# A nanobody against Pyrobaculum aerophilum acylphosphatase

The target is acylphosphatase from Pyrobaculum aerophilum.

Target sequence: MEMARAHVFIRGKVQGVFFRQSMKEVAMRNGVKGWVRNRSDGKTVEAVLEGPRDAVMKVLEWARIGPPGARVEDIEVQWEEYKGEFKDFKILPTV

Starting nanobody, numbered sequentially along the chain: QVQLVESGGGLVQAGGSLRLSCAASGFTNDRYFLRWYRQAPGKEREWVAAIYIPDGFIYYADSVKGRFTISRDNAKNTVYLQMNSLKPEDTAVYYCNVKYLIDFFEVEDYWGQGTQVTVSA

Predicted structure:
């Protein structure tokens, strides 16, 4: 089982559309750990996803479209070395 | 060729029920959002309910939560919208929409022709 870590920036009409809560649900259903937060620019959702590579990919595929109220215009994925550092999936404060 | 066929619309009295169907075919992607939208005369089109296939994540607009239920029949590639406790303000043309990835960077968006729902007082 290949484990993966992705650092993700999702840009567009992605804040105020239930994106973070929806991503947490999707991540938890797929056994993906990490966090999600808004960026203070008003247009970016940032996340770190850790888990089996295929599970991380399922979360990313969902995130490319997002919940019904969202309009995802761009998604940047930075693959990183797996650390196994998370026990759950959390929504973090806006930065 | 992608095809979306809505059915099940009609005239119903307030408090009644209808079940809409959307039969989807002609695309090879097995992961997609299927969404119901509605448009009342003189109003903007608004989303109503959505399901992410095959995972089954379901979303409802606040105006229909508790009254509408989205479901699917995998064997028929059909998604249903069960509409209960209908109100005159639910009167609209209801559209089926499918949205999926061609690849990670390119998204496709398809619409049906719509089915009329009329709820009389």
């Amino acid at each position: 089982m290949e484990m993966a870590r992705a650092h993700v920036f999702i840009r567009g009409k992605v804040q105020g559309v239930f994106f973070r809560q929806s991503m947490k649900e999707v991540a938890m259903r797929n056994g993906v750990k990490g966090w999600v937060r808004n960026r203070s620019d008003g247009k970016t959702v940032e996340a770190v996803l850790e888990g089996p590579r295929d599970a991380v990919m399922k979360v990313l595929e969902w995130a490319r479209i997002g919940p019904p109220g969202a309009r995802v215009e761009d998604i940047e994925v930075q693959w990183e070395e797996y650390k196994g550092e998370f026990k759950d999936f959390k929504i973090l404060p806006t930065v | 060729q992608v095809q979306l066929v809505e059915s099940g619309g009609g005239l119903v009295q307030a408090g009644g029920s209808l079940r809409l169907s959307c039969a989807a075919s002609g695309f090879t992607n097995d992961r997609y959002f299927l969404r119901w939208y509605r448009q009342a005369p003189g109003k903007e089109r608004e989303w109503v309910a959505a399901i992410y296939i095959p995972d089954g994540f379901i979303y409802y607009a606040d105006s229909v939560k508790g009254r509408f239920t989205i479901s699917r029949d995998n064997a028929k590639n059909t998604v249903y919208l069960q509409m209960n406790s209908l109100k005159p303000e639910d009167t609209a043309v209801y559209y089926c929409n499918v949205k999926y990835l061609i690849d990670f960077f390119e998204v496709e968006d398809y619409w049906g022709q719509g089915t009329q729902v009329t709820v009389s007082a």

All structures and outcomes here come from computational prediction, and none is measured.

## 1. Phe57Glu

The binder's Phe57, in CDR2, lies against the target's helical residues Glu25, Val26 and Arg29. Predicted binding strength for Phe57Glu is far lower than for the baseline, the best design so far, which here is the starting sequence.

Glu57 forms a salt bridge with the target's Arg29 but sits near the like-charged Glu25. The binder also loses the hydrogen bond from Asp55 and the contact between Leu101 and the target's Ile65. Repulsion and lost nonpolar contact probably outweigh the salt bridge.

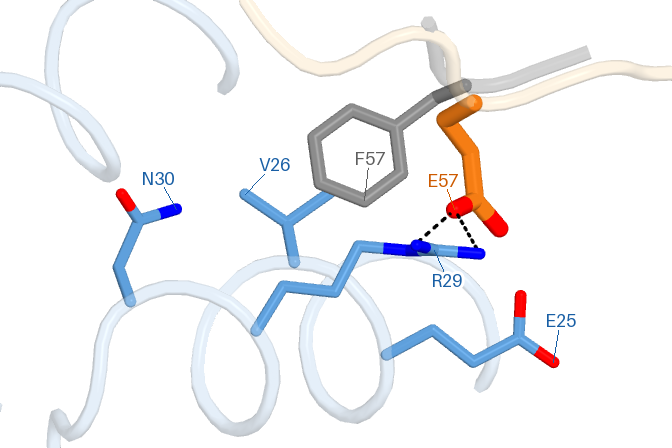
Phe57Glu with the target's Glu25, Val26, Arg29 and Asn30, showing the old side chain in gray, the new one in orange and target residues in blue. Dashes in these pictures mark polar contacts in a single prediction; a bond that most other predictions lack is treated as absent in the text.

## 2. Arg35Tyr and Tyr59Phe

The binder's Arg35, in CDR1, grazes the target's Pro68. Tyr59, in CDR2, hydrogen-bonds to the target's Trp62 and rests on Pro67 and Pro68. In the model, this variant performs far worse than the baseline.

Both new rings contact Pro68, but Phe59 lacks the hydroxyl for the Trp62 bond and leaves Pro67. Either mutation could be responsible.

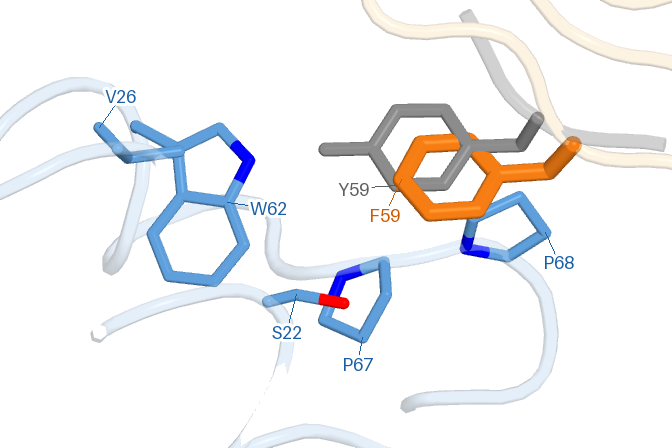
Tyr59Phe with the target's Trp62, Pro67 and Pro68.

## 3. Phe105Leu

The binder's Phe105, in CDR3, makes a backbone hydrogen bond with the target's Arg64. Phe105Leu is predicted to bind about as well as the baseline, which is retained.

Leu105 only brushes Arg64, suggesting that neither the ring nor this hydrogen bond contributes much.

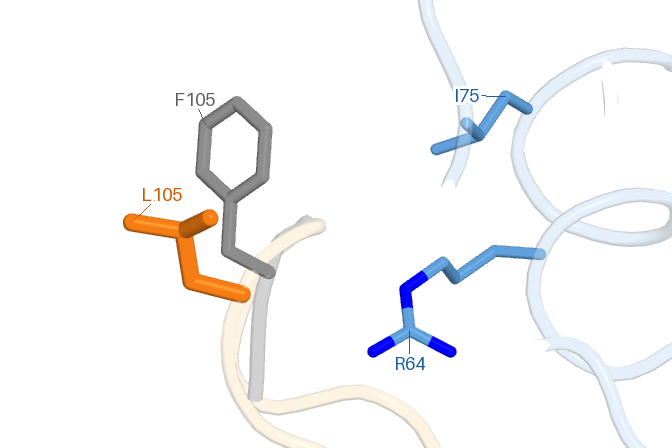
Phe105Leu with the target's Arg64 and Ile75.

## 4. Arg31Asp, Leu101Tyr and Phe105His

In CDR1, Arg31 forms a salt bridge with the target's Glu61 and touches the like-charged Lys58. In CDR3, Leu101 lies against the target's Glu61, Arg64 and Ile65, and Phe105 bonds to Arg64. Once these mutations are made, the modelled interaction is severely undermined.

The complex cannot be placed reliably, so the new contacts are unknown. An acid facing Glu61 is a plausible liability, but the three effects cannot be separated.

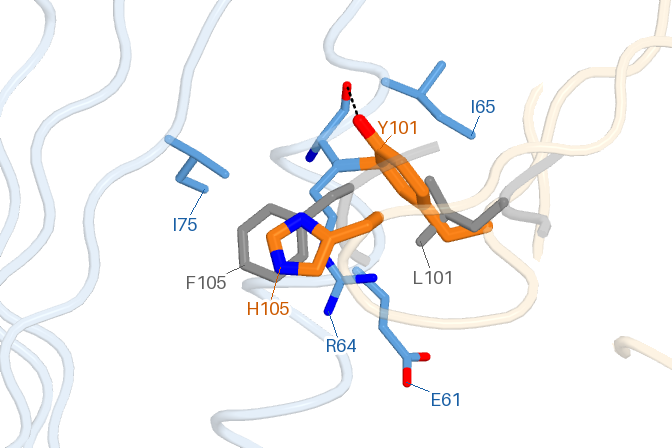
Leu101Tyr and Phe105His with the target's Glu61, Arg64 and Ile65.

## 5. Asp55Glu, Phe57Met and Tyr100Asn

Asp55, in CDR2, makes a backbone hydrogen bond with the target's Arg29, while Phe57 covers Glu25, Val26 and Arg29. Tyr100, in CDR3, skims the target's Ile65. The model suggests that these mutations leave recognition about the same, and the baseline stays.

Glu55 keeps its bond, leans on Arg29 and adds a hydrogen bond to the target's Asn30. Met57 covers the same residues as the ring did, Asn100 remains peripheral, and Tyr59 loses its bond to the target's Trp62. Gains and losses may cancel, but position 57 apparently need not be aromatic.

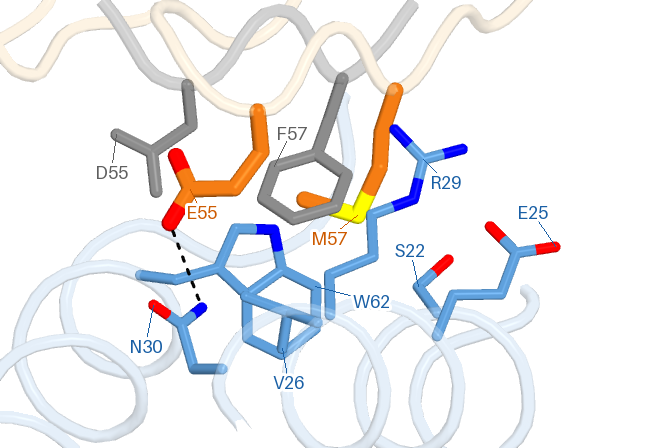
Phe57Met and Asp55Glu with the target's Glu25, Val26, Arg29 and Asn30.

## 6. Phe33Glu and Leu101Lys

Phe33, in CDR1, sits against the target's Trp62, Ile65 and Gly66, and Leu101 meets its Glu61, Arg64 and Ile65. Computed binding strength for this variant falls far below the baseline.

No dependable binding geometry emerges. Both mutations bring charge to the nonpolar surface around Ile65, where shedding water is likely to be costly.

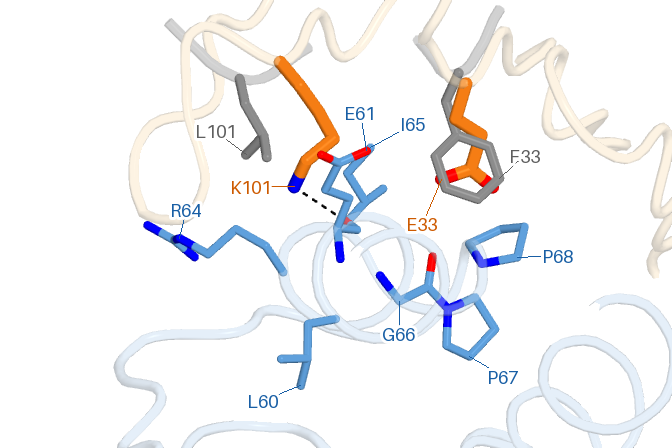
Phe33Glu and Leu101Lys with the target's Glu61, Arg64, Ile65 and Gly66.

## 7. Tyr59Asp

The binder's Tyr59 spans the target's Trp62, Pro67 and Pro68. Against the target, Tyr59Asp is predicted to perform far worse than the baseline.

The model finds no trustworthy arrangement of the chains. Aspartate is short and charged, and probably cannot replace a ring lying over prolines.

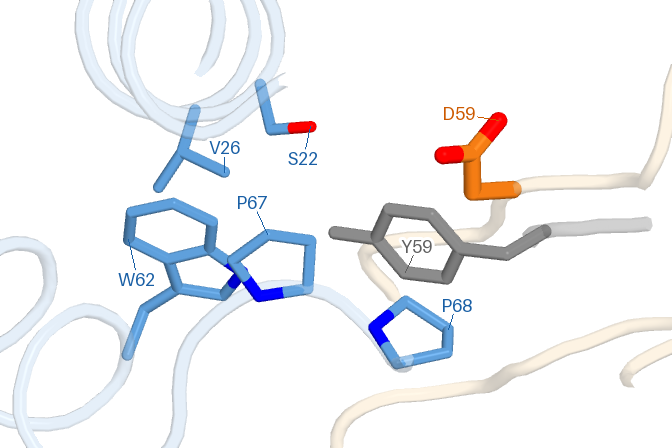
Tyr59Asp with the target's Trp62, Pro67 and Pro68.

## 8. Arg31Lys, Phe33Trp and Leu101Val

Arg31 pairs with the target's Glu61, Phe33 contacts its Trp62, Ile65 and Gly66, and Leu101 contacts its Glu61, Arg64 and Ile65. The variant is a much weaker predicted binder than the baseline.

Lys31 keeps the salt bridge, while Val101 loses Glu61. Trp33 extends to the target's Pro67 and Pro68 and hydrogen-bonds to the Gly66 backbone. The binder's Tyr59 gives up its Trp62 bond and touches the target's Ser22. The bulky indole may displace neighbors, although the shorter valine could also be at fault.

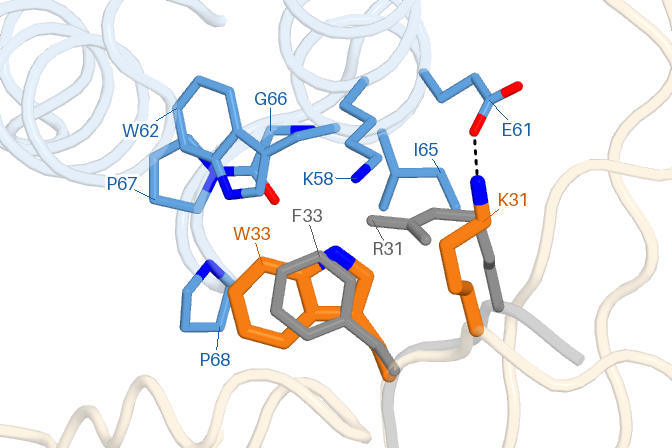
Phe33Trp and Arg31Lys with the target's Glu61, Trp62, Ile65 and Gly66.

## 9. Phe33Tyr, Tyr52Arg and Phe105Leu

Phe33 and CDR2's Tyr52 both touch the target's Trp62, with Phe33 also reaching Ile65 and Gly66, and Phe105 bonds to its Arg64. With these mutations, the predicted interaction is greatly weakened.

The binding mode is uncertain. Phe105Leu is neutral alone, so suspicion falls on the added hydroxyl and positive charge near Trp62.

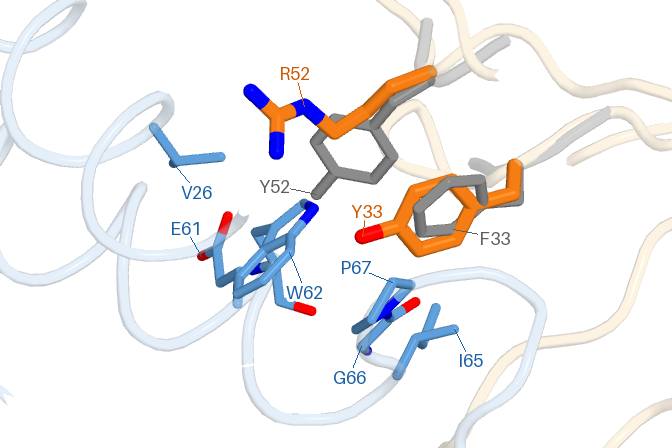
Phe33Tyr and Tyr52Arg, laid onto the earlier design's pose, with the target's Trp62, Ile65 and Gly66.

## 10. Tyr52Phe

The ring of the binder's Tyr52 rests against the target's Trp62. The model suggests that Tyr52Phe hinders recognition relative to the baseline.

Phe52 still touches Trp62, and the binder's Arg31 moves away from the target's Lys58. These contacts do not explain the decline, though the hydroxyl appears useful.

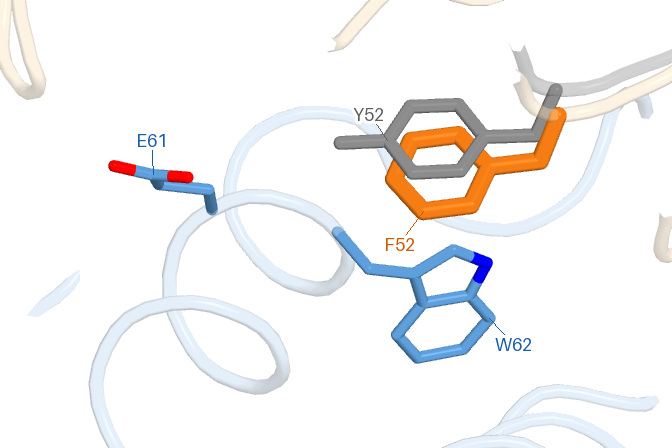
Tyr52Phe with the target's Glu61 and Trp62.

## 11. Leu101His

The binder's Leu101 lies across the target's helix at Glu61, Arg64 and Ile65. Predicted binding strength for Leu101His is lower than for the baseline.

His101 retains only Glu61. A flat, polar ring probably fits this surface less well than a branched aliphatic chain.

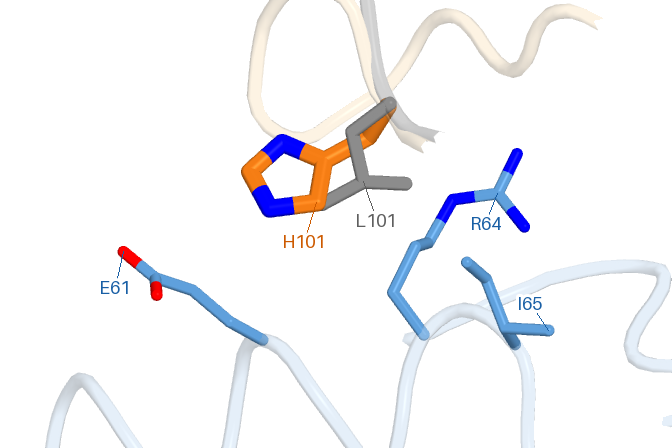
Leu101His with the target's Glu61, Arg64 and Ile65.

## 12. Arg31Tyr, Phe57Pro and Phe104Arg

Arg31 pairs with the target's Glu61, and Phe57 covers its Glu25, Val26 and Arg29. Phe104, in CDR3, nestles among the target's Leu60, Arg64, Ile75 and Val77 and makes a backbone hydrogen bond with Arg64. In the model, this variant fares far worse than the baseline.

No convincing complex is predicted. Removing the salt bridge, constraining CDR2 with proline and putting a positive charge in a nonpolar patch beside Arg64 could each contribute.

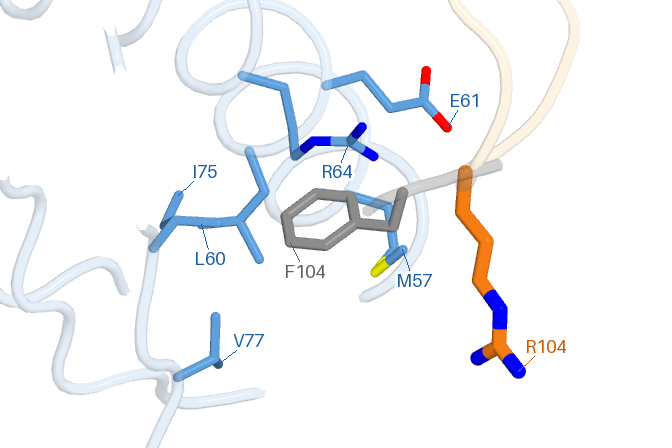
Phe104Arg with the target's Leu60, Arg64, Ile75 and Val77.

## 13. Asp55Met

The binder's Asp55 meets the target through a backbone hydrogen bond with Arg29. Asp55Met is predicted to be a much stronger binder and becomes the baseline.

Met55 keeps that bond and reaches the target's Val26. Elsewhere, Arg31 leaves the target's Lys58 and Leu101 slips off its Ile65. The gain likely comes from a long, uncharged side chain covering nonpolar surface that aspartate cannot.

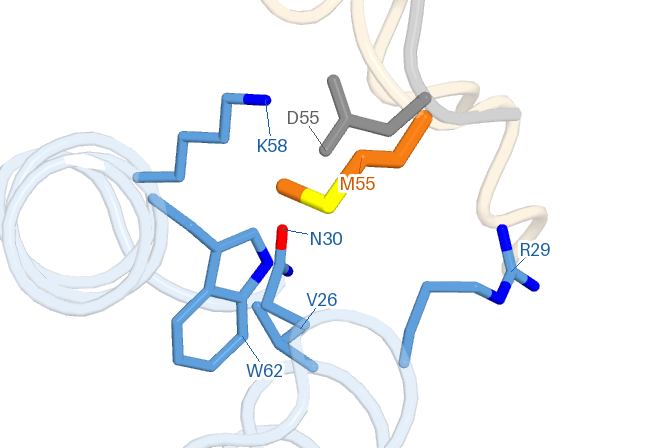
Asp55Met with the target's Val26, Arg29 and Lys58.

## 14. Asn29Thr, Arg31Lys and Met55Asp

The binder's Asn29, in CDR1, has no stable target contact. Arg31 pairs with the target's Glu61, and Met55 touches its Val26 and bonds to its Arg29. Once these mutations are made, the computed interaction is far weaker than in the baseline.

Thr29 stays unengaged and Lys31 keeps the salt bridge, but Asp55 loses Val26. Undoing the preceding gain is the likeliest cause.

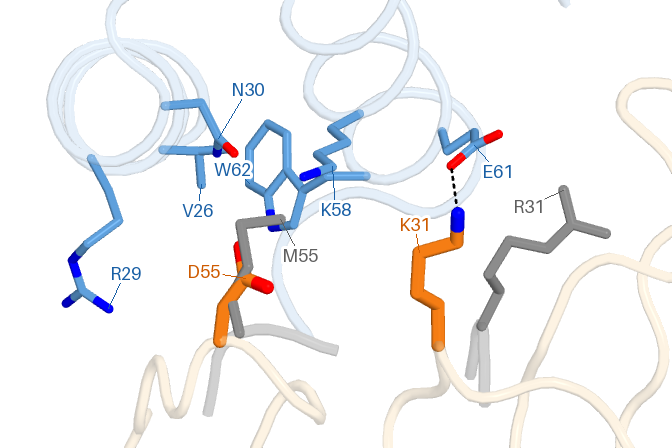
Met55Asp and Arg31Lys with the target's Val26, Arg29 and Glu61.

## 15. Tyr59Asn

In the present baseline, Tyr59 hydrogen-bonds to the target's Trp62 and contacts Pro68. The model suggests that Tyr59Asn strongly hinders recognition.

Asn59 touches Pro68 but loses Trp62. The binder's Arg35 engages the target's Gly66 and Pro68, while Phe33 and Ala50 lose their respective contacts there. Even without aspartate's charge, a short side chain fares poorly, which points to a need for tyrosine's ring and reach.

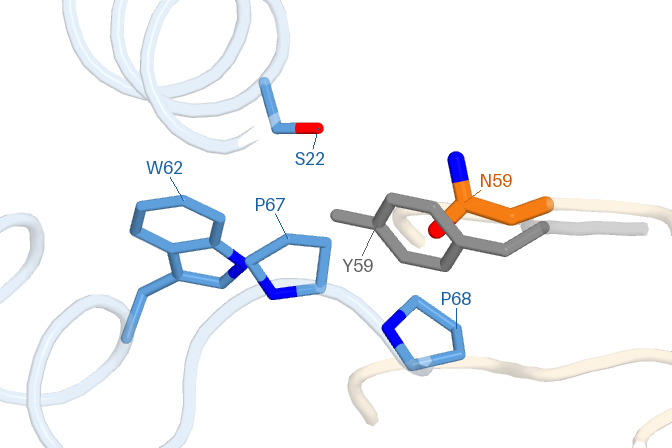
Tyr59Asn with the target's Trp62, Pro67 and Pro68.

## 16. Ala50Val and Leu101Asn

Ala50, in CDR2, touches the target's Pro68, and Leu101 contacts its Glu61 and Arg64. Modelled binding strength for this variant is far below the baseline.

Val50 keeps Pro68, and Asn101 touches Arg64 and hydrogen-bonds to the Glu61 backbone. However, Met55 loses the target's Val26, Tyr59 its bond to Trp62, and Phe104 its contact with Glu61. Such scattered losses suggest a shift of the whole binder, which either mutation could cause.

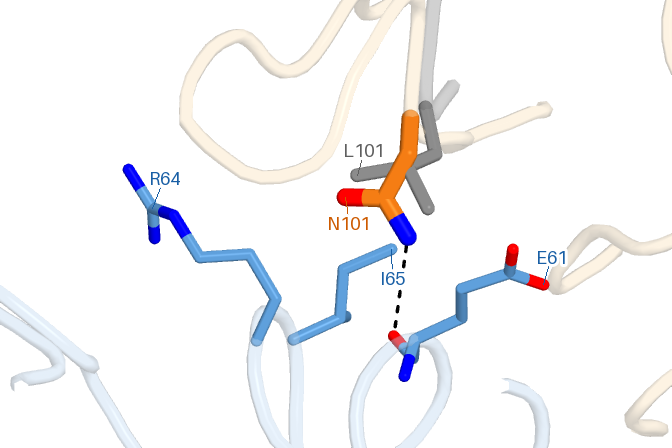
Leu101Asn with the target's Glu61, Arg64 and Ile65.

## 17. Met55Val

The binder's Met55 reaches the target's Val26 and makes a backbone hydrogen bond with Arg29. Met55Val is predicted to perform far worse than the baseline.

Val55 keeps the bond and leans on Arg29, but misses Val26. New contacts from Phe57 and Tyr59 to the target's Ser22 do not compensate. Position 55 seems to need length as well as nonpolar character.

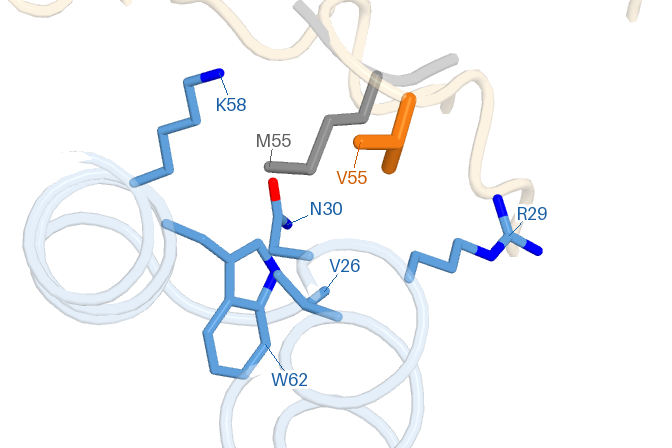
Met55Val with the target's Val26 and Arg29.

## 18. Arg31Lys and Phe104Leu

Arg31 pairs with the target's Glu61. Phe104 now contacts the target's Leu60, Glu61, Ile75 and Val77, with a backbone hydrogen bond to Arg64. The variant is a stronger predicted binder and becomes the baseline.

Lys31 keeps the salt bridge and also lies against Glu61. Leu104 retains the bond, Leu60 and Glu61, but trades the strand residues Ile75 and Val77 for the target's helical Met57. A closer fit to the helix may explain the gain, though neither mutation is tested alone.

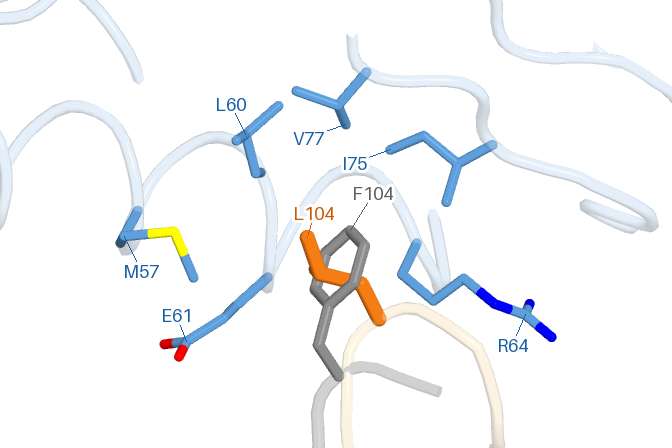
Phe104Leu with the target's Met57, Leu60, Glu61 and Arg64.

## 19. Phe33Ser, Phe57Ile and Lys99Arg

Phe33 contacts the target's Trp62, Ile65 and Gly66, and Phe57 its Glu25, Val26 and Arg29. Lys99, in CDR3, touches the target's Ile65. These mutations strengthen the predicted interaction and are carried forward.

Ser33 only grazes Ile65, and Ile57 keeps just Arg29. Arg99 stays on Ile65, near the target's like-charged Arg64 and Arg71. Meanwhile, Tyr52 gains the target's Ile65, Met55 its Lys58, and Tyr59 its Pro67. Smaller side chains may let CDR2 settle closer, but no single mutation can be credited.

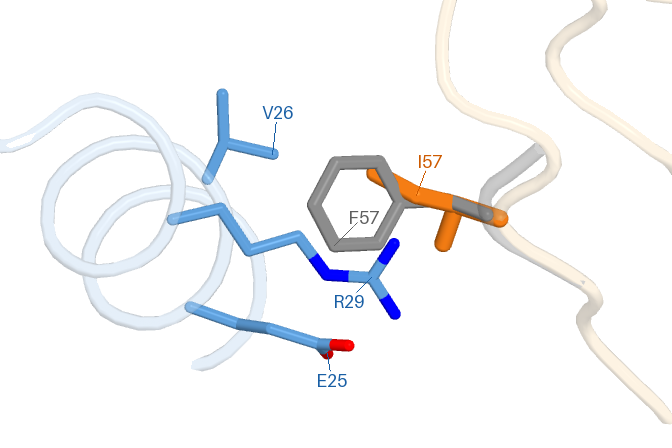
Phe57Ile with the target's Glu25, Val26 and Arg29.

## The final design

The best design is design 19, predicted to bind far better than the start, with a confidently modelled interface. It carries Arg31Lys, Phe33Ser, Asp55Met, Phe57Ile, Lys99Arg and Phe104Leu.

Final sequence: QVQLVESGGGLVQAGGSLRLSCAASGFTNDKYSLRWYRQAPGKEREWVAAIYIPMGIIYYADSVKGRFTISRDNAKNTVYLQMNSLKPEDTAVYYCNVRYLIDLFEVEDYWGQGTQVTVSA

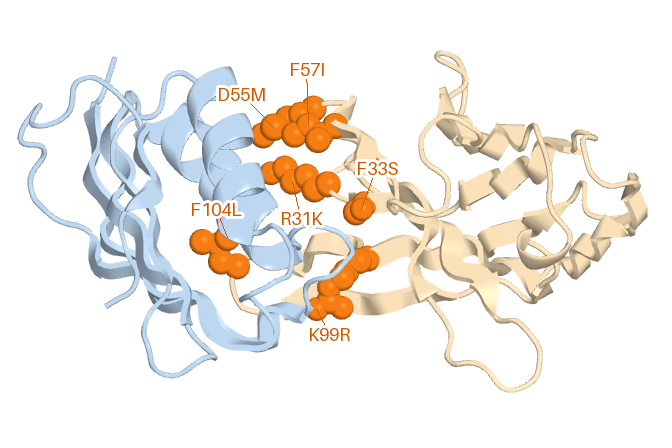
The final complex, with the target in pale blue, the binder in pale orange and side chains that differ from the start as orange spheres.

## What this target wants

The predictions favor a binder that covers the target's helical surface around Val26 and Glu61 to Ile65, together with the Pro67 and Pro68 loop.

In CDR2, they favor a long, nonpolar methionine at 55 reaching the target's Val26, the clearest single gain. Tyrosine is preferred at 52 and 59, where both hydrogen-bond to the target's Trp62 in the final model. Position 57 accepts several nonpolar side chains. The binder's Arg35, Trp47 and Ala50 complete the contact with the target's Pro68.

In CDR3, the models favor leucine at 101 and a nonpolar residue at 104 that keeps the backbone hydrogen bond with the target's Arg64. Position 105 tolerates leucine, and the binder's Asp109 pairs with the target's Arg71 in the final complex. In CDR1, a positive residue at 31 pairs with the target's Glu61. Position 33 can be small, while bulkier or charged replacements appear only in poorly performing combinations.

The predictions argue against short side chains at 55 and 59, glutamate at 57, removal of the Tyr52 hydroxyl, and polar replacements at 101. A new salt bridge or hydrogen bond seems a poor trade here when it costs nonpolar contact.